Client: The target is the phage gp6-like head-tail connector protein from Bacilli.

Target sequence: MEQELLIEFKNRMHISHSAEDANLLMIIKASVDDIKHKCSLATLEDNNRAIELVLERSRYVYNDSVEFFDENFRSQLTSVGLESVLGGFADETKV

Starting nanobody sequence: QVQLQESGGGLVQPGGSLRLSCAASGFTLSDYQMSWVRQAPGEGREWVSDIDWNTGATFYADSVKGRFTIARDNVKNTLYLLMDSLKSDDTAVYYCARIDVDPGTGRVTEIHWGQGTQVTVSS

Backbone model:
């Protein structure tokens, strides 16, 4: 998962070298953890909207702008969290 | 007290159009994340569309993208779903929802549902 995200991230950012891969992977890992927490997700598998949020958060970190990510993506974070809750609708008490 | 009242559903032929309305009372609609969610017979609830309360940006499920439009009227405190090019797969009860989140974590804490309005797409 995270190596695949690294490849996709580098493609979107037009990064053709591997000099930063360790740092980029650390950024991606932090973004995965943050999105899973905020959206109440156990996994990102088959969740394209959550994957997009991971990549967008990673872009914000890379550009030294991560303090703006939550505000700029709050509706999308909430929407992905809603889908997670709808999947477990009979038990919404985890919050 | 929070109330959401959906209307505008009905029977329509494939390719037809409907406009759903959700009148909100007890809160200001533009202060909250508002969503349309639908439930087809025998199915779970499926997210349809959101409108960003701050920017007004709109988001759609892939199954409805290009055919449905979410809008709001802040003067009437009303949310809309404009549905075009309707298909039999769009047959469902459509719910308007206010989504409450923990401001510190951003996680969903509560969902306020309307009663739903039935949309039936049949020839």
């Amino acid at each position: 998962m995270e190596q695949e995200l690294l490849i996709e991230f580098k493609n979107r950012m037009h990064i053709s070298h591997s000099a930063e891969d360790a740092n980029l992977l650390m950024i991606i890992k932090a973004s995965v953890d943050d999105i899973k927490h905020k959206c109440s997700l156990a996994t990102l598998e088959d969740n394209n909207r959550a994957i997009e949020l991971v990549l967008e958060r990673s872009r914000y970190v890379y550009n030294d702008s991560v303090e703006f990510f939550d505000e700029n993506f709050r509706s999308q974070l909430t929407s992905v969290g809603l889908e997670s809750v709808l999947g477990g609708f009979a038990d919404e008490t985890k919050v | 007290q929070v109330q959401l009242q959906e209307s505008g559903g009905g029977l329509v032929q494939p390719g037809g159009s409907l406009r759903l309305s959700c009148a909100a009372s007890g809160f200001t609609l533009s202060d909250y994340q508002m969503s349309w969610v639908r439930q087809a017979p025998g199915e779970g609830r499926e997210w349809v569309s959101d409108i960003d309360w701050n920017t007004g940006a709109t988001f759609y499920a892939d199954s409805v993208k290009g055919r449905f439009t979410i809008a709001r009227d802040n003067v009437k405190n009303t949310l809309y779903l404009l549905m075009d090019s309707l298909k039999s797969d769009d047959t469902a009860v459509y719910y308007c929802a206010r989504i409450d989140v923990d401001p510190g974590t951003g996680r969903v804490t509560e969902i306020h549902w309307g009663q739903g309005t039935q949309v039936t797409v049949s020839s």

Consultant: All structures and binding effects here are model predictions, so experiments might show something different.

Client: Numbering straight along each chain, the first step is D52E in the nanobody's CDR2. What happens?

Consultant: Asp52 rests against the target's Ser75 and hydrogen-bonds to it. With glutamate, the design ranks lower than the start, which remains the reference, meaning the best design so far. The variant cannot be placed reliably on the target. Since the charge is unchanged, the extra length may be what fits poorly.

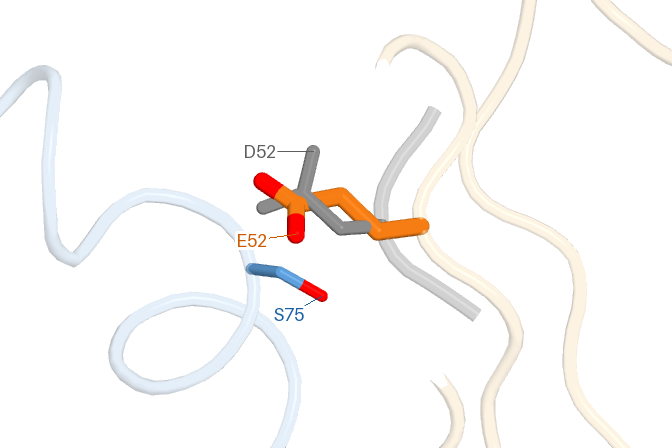
D52E beside the target's Ser75, with the old side chain gray, the new one orange and target residues blue. The close-ups each come from a single predicted structure, whose polar contacts are dashed; the description keeps to bonds found in a majority of the models.

Client: What about I111Y in CDR3?

Consultant: Ile111 makes a hydrophobic contact with the target's Leu82. This mutation ranks worse, and its binding position is uncertain. A larger ring with a polar tip may not fit where the compact isoleucine sits.

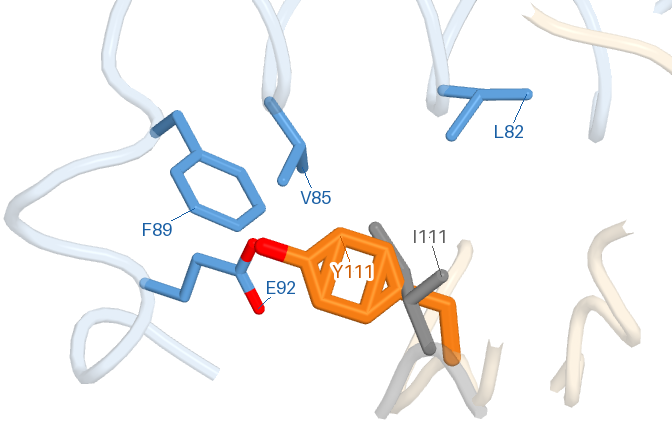
I111Y overlaid on the earlier design's pose, with target residues Leu82, Val85, Phe89 and Glu92.

Client: How does Q33F in CDR1 fare?

Consultant: Gln33 hydrogen-bonds to the side chain and backbone of the target's Ser75 and touches its Thr78. Phenylalanine ranks far higher and becomes part of the reference. Its ring lies across target residues Ser75, Thr78 and Ser79, suggesting that these small helical side chains, though polar, offer a good surface for a flat group.

The pose also shifts. The nanobody's Phe59 reaches target Ser75 and Ser79, and its Pro103 backbone hydrogen-bonds to target Arg74, while some CDR3 packing is lost. The gain may partly reflect that resettling.

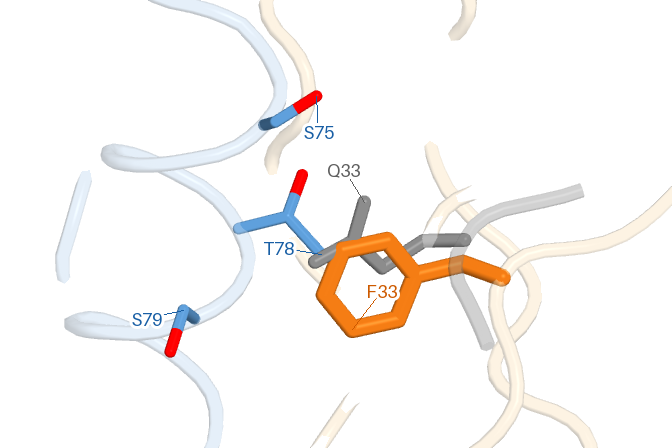
Q33F with target residues Ser75, Thr78 and Ser79.

Client: And S35W, also in CDR1?

Consultant: Ser35 only grazes the target's Leu82. Tryptophan is predicted to diminish binding sharply, so serine stays. No dependable complex emerges; probably there is too little room for such a bulky side chain.

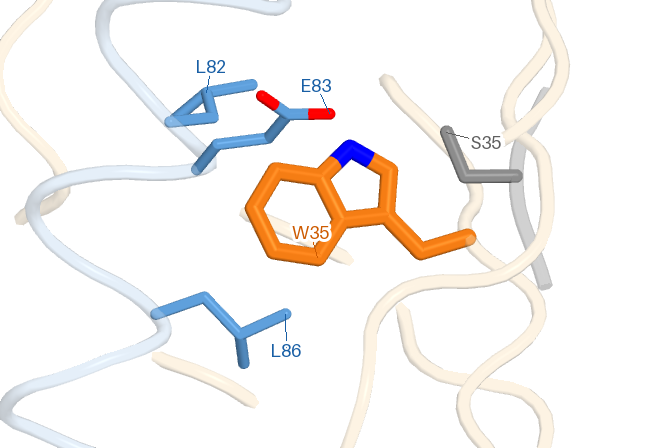
S35W with target residues Leu82, Glu83 and Leu86.

Client: What does D52L+R107G do?

Consultant: Asp52 has its hydrogen bond to target Ser75, while Arg107 in CDR3 now hydrogen-bonds to the target's His37 and Ser40. The pair ranks far worse than the reference, with no trustworthy placement. Neither replacement can form side-chain hydrogen bonds, and glycine may also loosen the loop, but their effects cannot be separated.

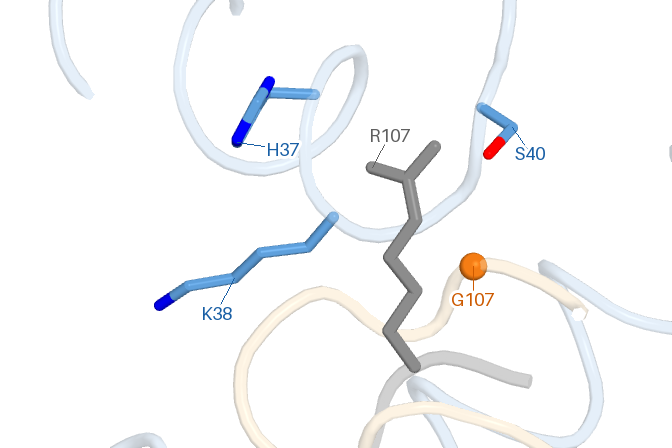
R107G with target residues His37, Lys38 and Ser40.

Client: The next step is A57Q+V108I. How does it compare?

Consultant: Ala57 in CDR2 lies at the fringe of the target's Ser75, and Val108 in CDR3 contacts its Leu82. The modelled interface improves, and both mutations join Phe33 in the reference.

Gln57 remains peripheral, whereas Ile108 covers target Gly81 as well as Leu82. Elsewhere, the nanobody's Asp50 gains packing against target Ser79 and its Arg107 against target Lys38. CDR3 loses backbone hydrogen bonds to target Arg74 and Thr78, and Ile111 leaves target Leu82. Isoleucine plausibly fills the space over the glycine, although neither mutation can be credited alone.

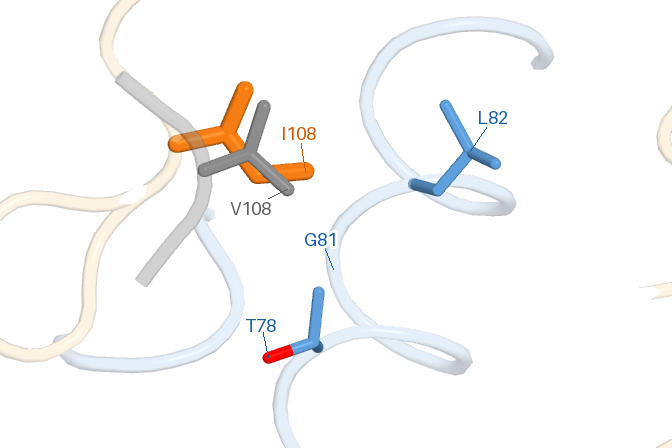
V108I with target residues Thr78, Gly81 and Leu82.

Client: What if D52K reverses the charge at position 52?

Consultant: Asp52 still hydrogen-bonds to the target's Ser75 in this reference. Lysine ranks far lower. Where the variant would sit is unclear, so its length, its positive charge or both could be responsible.

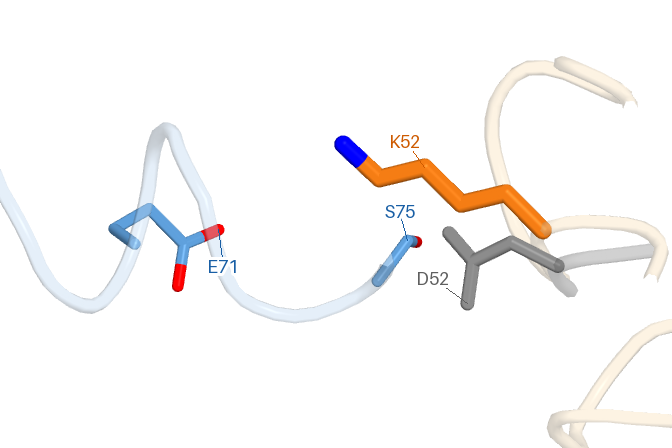
D52K with target residues Glu71 and Ser75.

Client: And D52H?

Consultant: The same packing and hydrogen bond to target Ser75 are at stake. The modelled interface deteriorates greatly. Yet histidine keeps both interactions, so the contacts don't explain the result. Aspartate's charge or small size may matter beyond the bond itself.

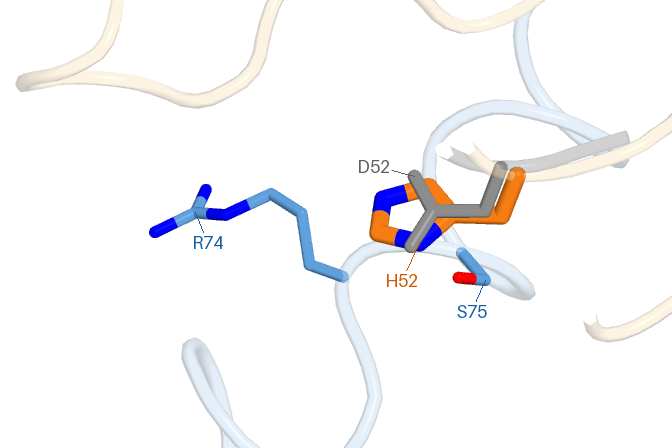
D52H with target residues Arg74 and Ser75.

Client: F33Q restores the starting residue. What follows?

Consultant: Phe33 spans the target's Ser75, Thr78 and Ser79. Going back ranks far worse. Glutamine recovers its hydrogen bonds to Ser75 but misses Ser79, and the nanobody's Phe59 loses contact with both serines. Its framework residue Trp47 also leaves target Leu82. This supports the idea that broad packing is worth more here than those hydrogen bonds.

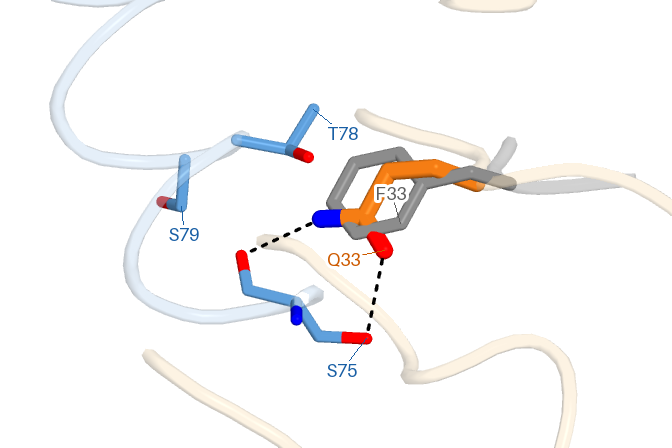
F33Q with target residues Ser75, Thr78 and Ser79.

Client: How about D52T?

Consultant: This exchanges the aspartate bonded to target Ser75 for a small, neutral, polar residue. It is predicted to diminish binding. Threonine still touches Ser75 but makes no hydrogen bond, and the nanobody's Asp50 no longer packs against target Ser79. Those losses, or the missing charge, could account for the drop.

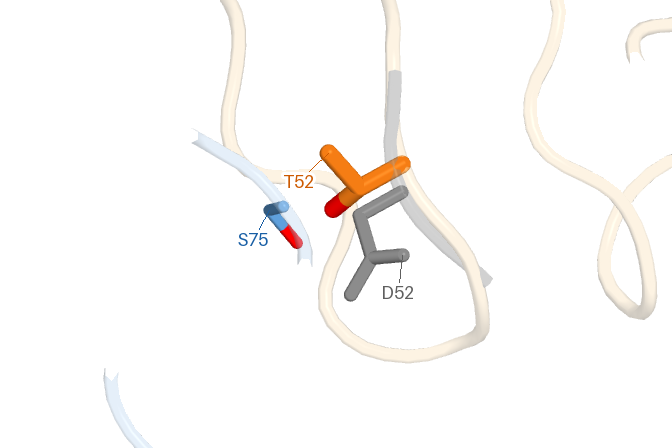
D52T with the target's Ser75.

Client: What comes of F33L+F59H?

Consultant: Both rings lie on the same target helix: Phe33 on Ser75, Thr78 and Ser79, and Phe59 of CDR2 on Ser75, Gln76 and Ser79. The combination ranks lower. Leu33 scarcely reaches Thr78, while His59 keeps the serines but loses Gln76.

Despite some new packing elsewhere, the nanobody's Asp52 loses its hydrogen bond, and its Arg107 loses packing against target His37 and Lys38. Thinner coverage of the helix is a likely cause, though each mutation's share is unknown.

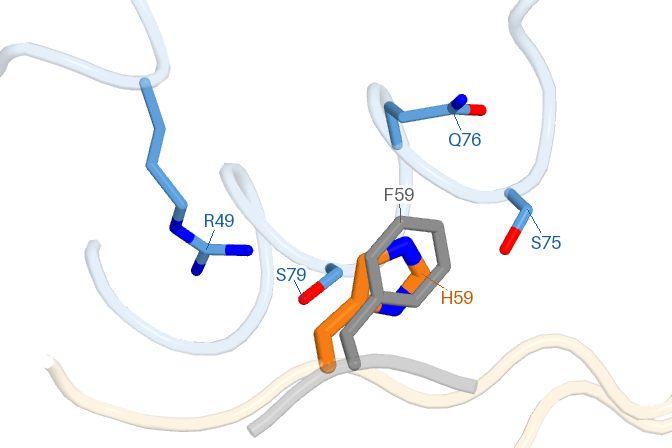
F59H with target residues Arg49, Ser75, Gln76 and Ser79.

Client: And F33Y+F59Y at the same positions?

Consultant: Each phenylalanine covering the target's Ser75 to Ser79 stretch acquires a hydroxyl. This step ranks far below the reference. Tyr33 contacts target Arg74 and Thr78, hydrogen-bonding to the arginine, and Tyr59 contacts target Ser75 and Gln76. Neither ring retains Ser79, so the new bond may come at the cost of displaced packing.

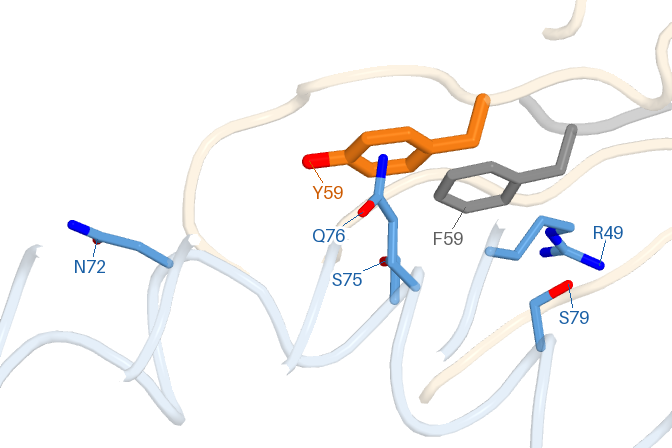
F59Y with target residues Arg49, Asn72, Ser75, Gln76 and Ser79.

Client: What is predicted for F33R?

Consultant: A flexible, charged chain replaces the ring over target Ser75, Thr78 and Ser79. Predicted binding diminishes greatly. Like glutamine, arginine hydrogen-bonds to Ser75 and touches Thr78 without reaching Ser79. The pose shifts, and CDR3 loses packing against target Lys38 and Gly81. Again, polar bonds seem a poor substitute for the ring.

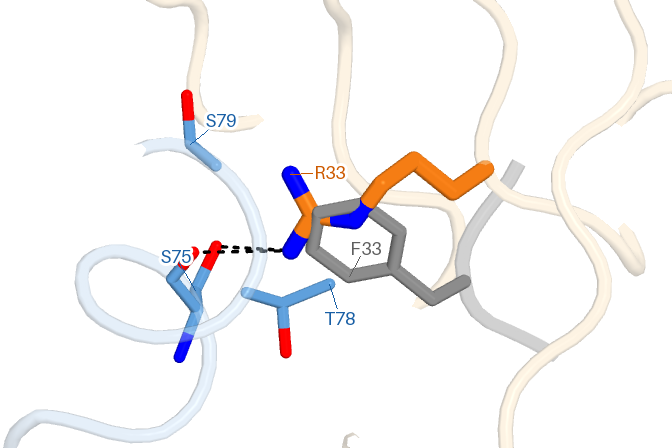
F33R with target residues Ser75, Thr78 and Ser79.

Client: Where does F33P rank?

Consultant: It replaces the same ring, spanning target Ser75 to Ser79, and it ranks far lower. Proline touches only Thr78, the pose moves, and the nanobody's Trp47 parts from target Arg49. Proline is probably too short to cover the patch and may also strain the backbone.

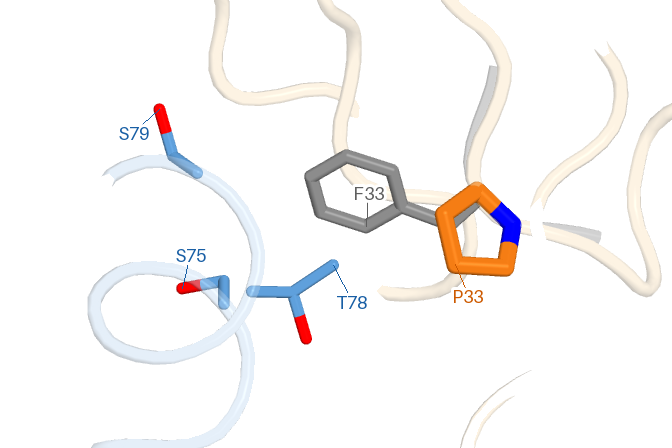
F33P with target residues Ser75, Thr78 and Ser79.

Client: What about an aromatic residue at position 52, with D52Y?

Consultant: Aspartate there both touches and hydrogen-bonds to target Ser75. With tyrosine, the design ranks worse. The ring lies against the target's Arg74 and Ser75 without that bond, and the wider contact apparently fails to replace what the small acid provides.

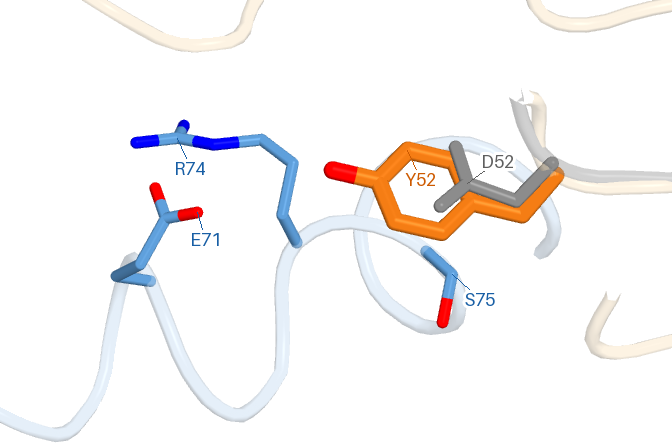
D52Y with target residues Glu71, Arg74 and Ser75.

Client: How does F33Y do by itself?

Consultant: Only a hydroxyl is added to the ring lying on target Ser75, Thr78 and Ser79. The modelled interface deteriorates severely. Tyrosine keeps Ser75 and Thr78 but loses Ser79, perhaps because accommodating the hydroxyl moves the ring. This mutation could therefore explain the double-tyrosine result, leaving the effect of F59Y unresolved.

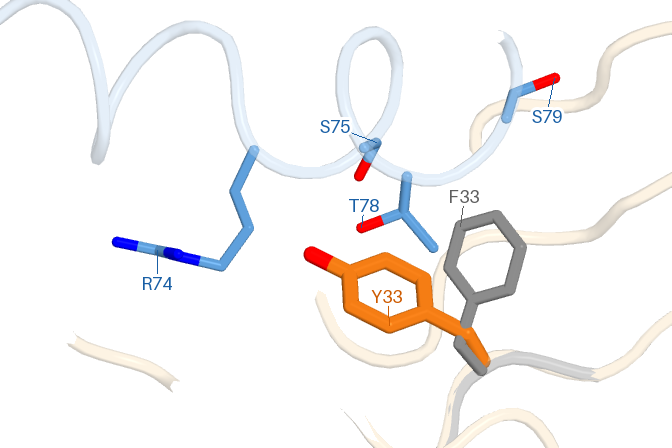
F33Y with target residues Arg74, Ser75, Thr78 and Ser79.

Client: And G106L in CDR3?

Consultant: Gly106 makes only glancing contact with the target's Lys38. Leucine is predicted to boost binding and enters the reference. It sits against target Lys38 and Asp70, with no other contacts changing. Even charged residues have carbon segments to pack against, so leucine probably adds buried surface where glycine offers little.

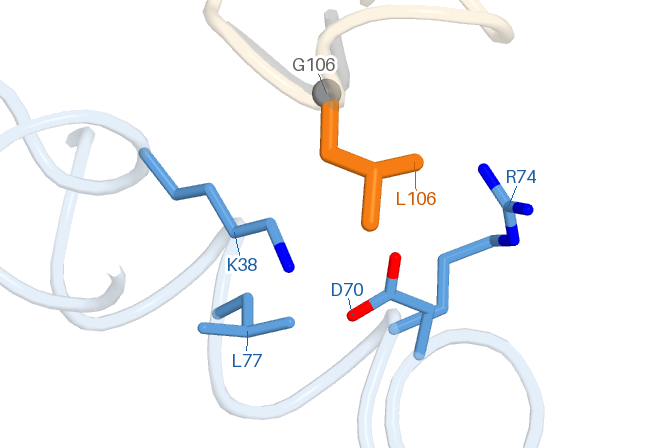
G106L with target residues Lys38, Asp70, Arg74 and Leu77.

Client: Which design is best overall?

Consultant: The one carrying Q33F+A57Q+G106L+V108I. It ranks far higher than the start, and its interface is predicted with confidence.

Final sequence: QVQLQESGGGLVQPGGSLRLSCAASGFTLSDYFMSWVRQAPGEGREWVSDIDWNTGQTFYADSVKGRFTIARDNVKNTLYLLMDSLKSDDTAVYYCARIDVDPGTLRITEIHWGQGTQVTVSS

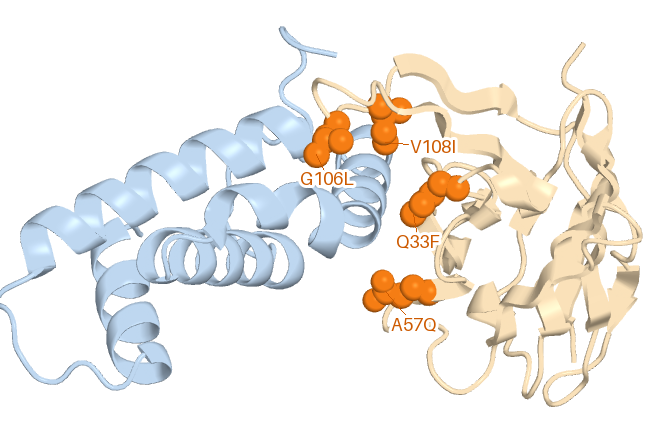
The whole final complex, with the target pale blue, the nanobody pale orange and side chains that differ from the start as orange spheres.

Client: So what does this target want from a binder?

Consultant: The predictions favor broad, mostly nonpolar coverage of the target helix from Ser75 to Leu86. The nanobody's Phe33 is the clearest case, outranking glutamine, arginine, proline and even tyrosine, with Phe59 covering the adjoining surface. At position 52 they favor the short, acidic aspartate, bonded to target Ser75, over every replacement tried.

In CDR3, they favor leucine at 106 against target Lys38 and Asp70. Isoleucine at 108 over target Gly81 and Leu82 is supported only together with Gln57. Arg107 supplies hydrogen bonds to target His37 and Ser40, though it is never changed alone.

Other nanobody contacts go untested: Asp50 bonds to target Ser79, Val101 meets target Thr78, Trp47 and Ile99 meet target Leu82, and Val37 and Trp113 meet target Leu86.

The predictions argue against tryptophan at 35, tyrosine at 111, replacing Asp52, and trading the Phe33 ring for extra hydrogen bonds.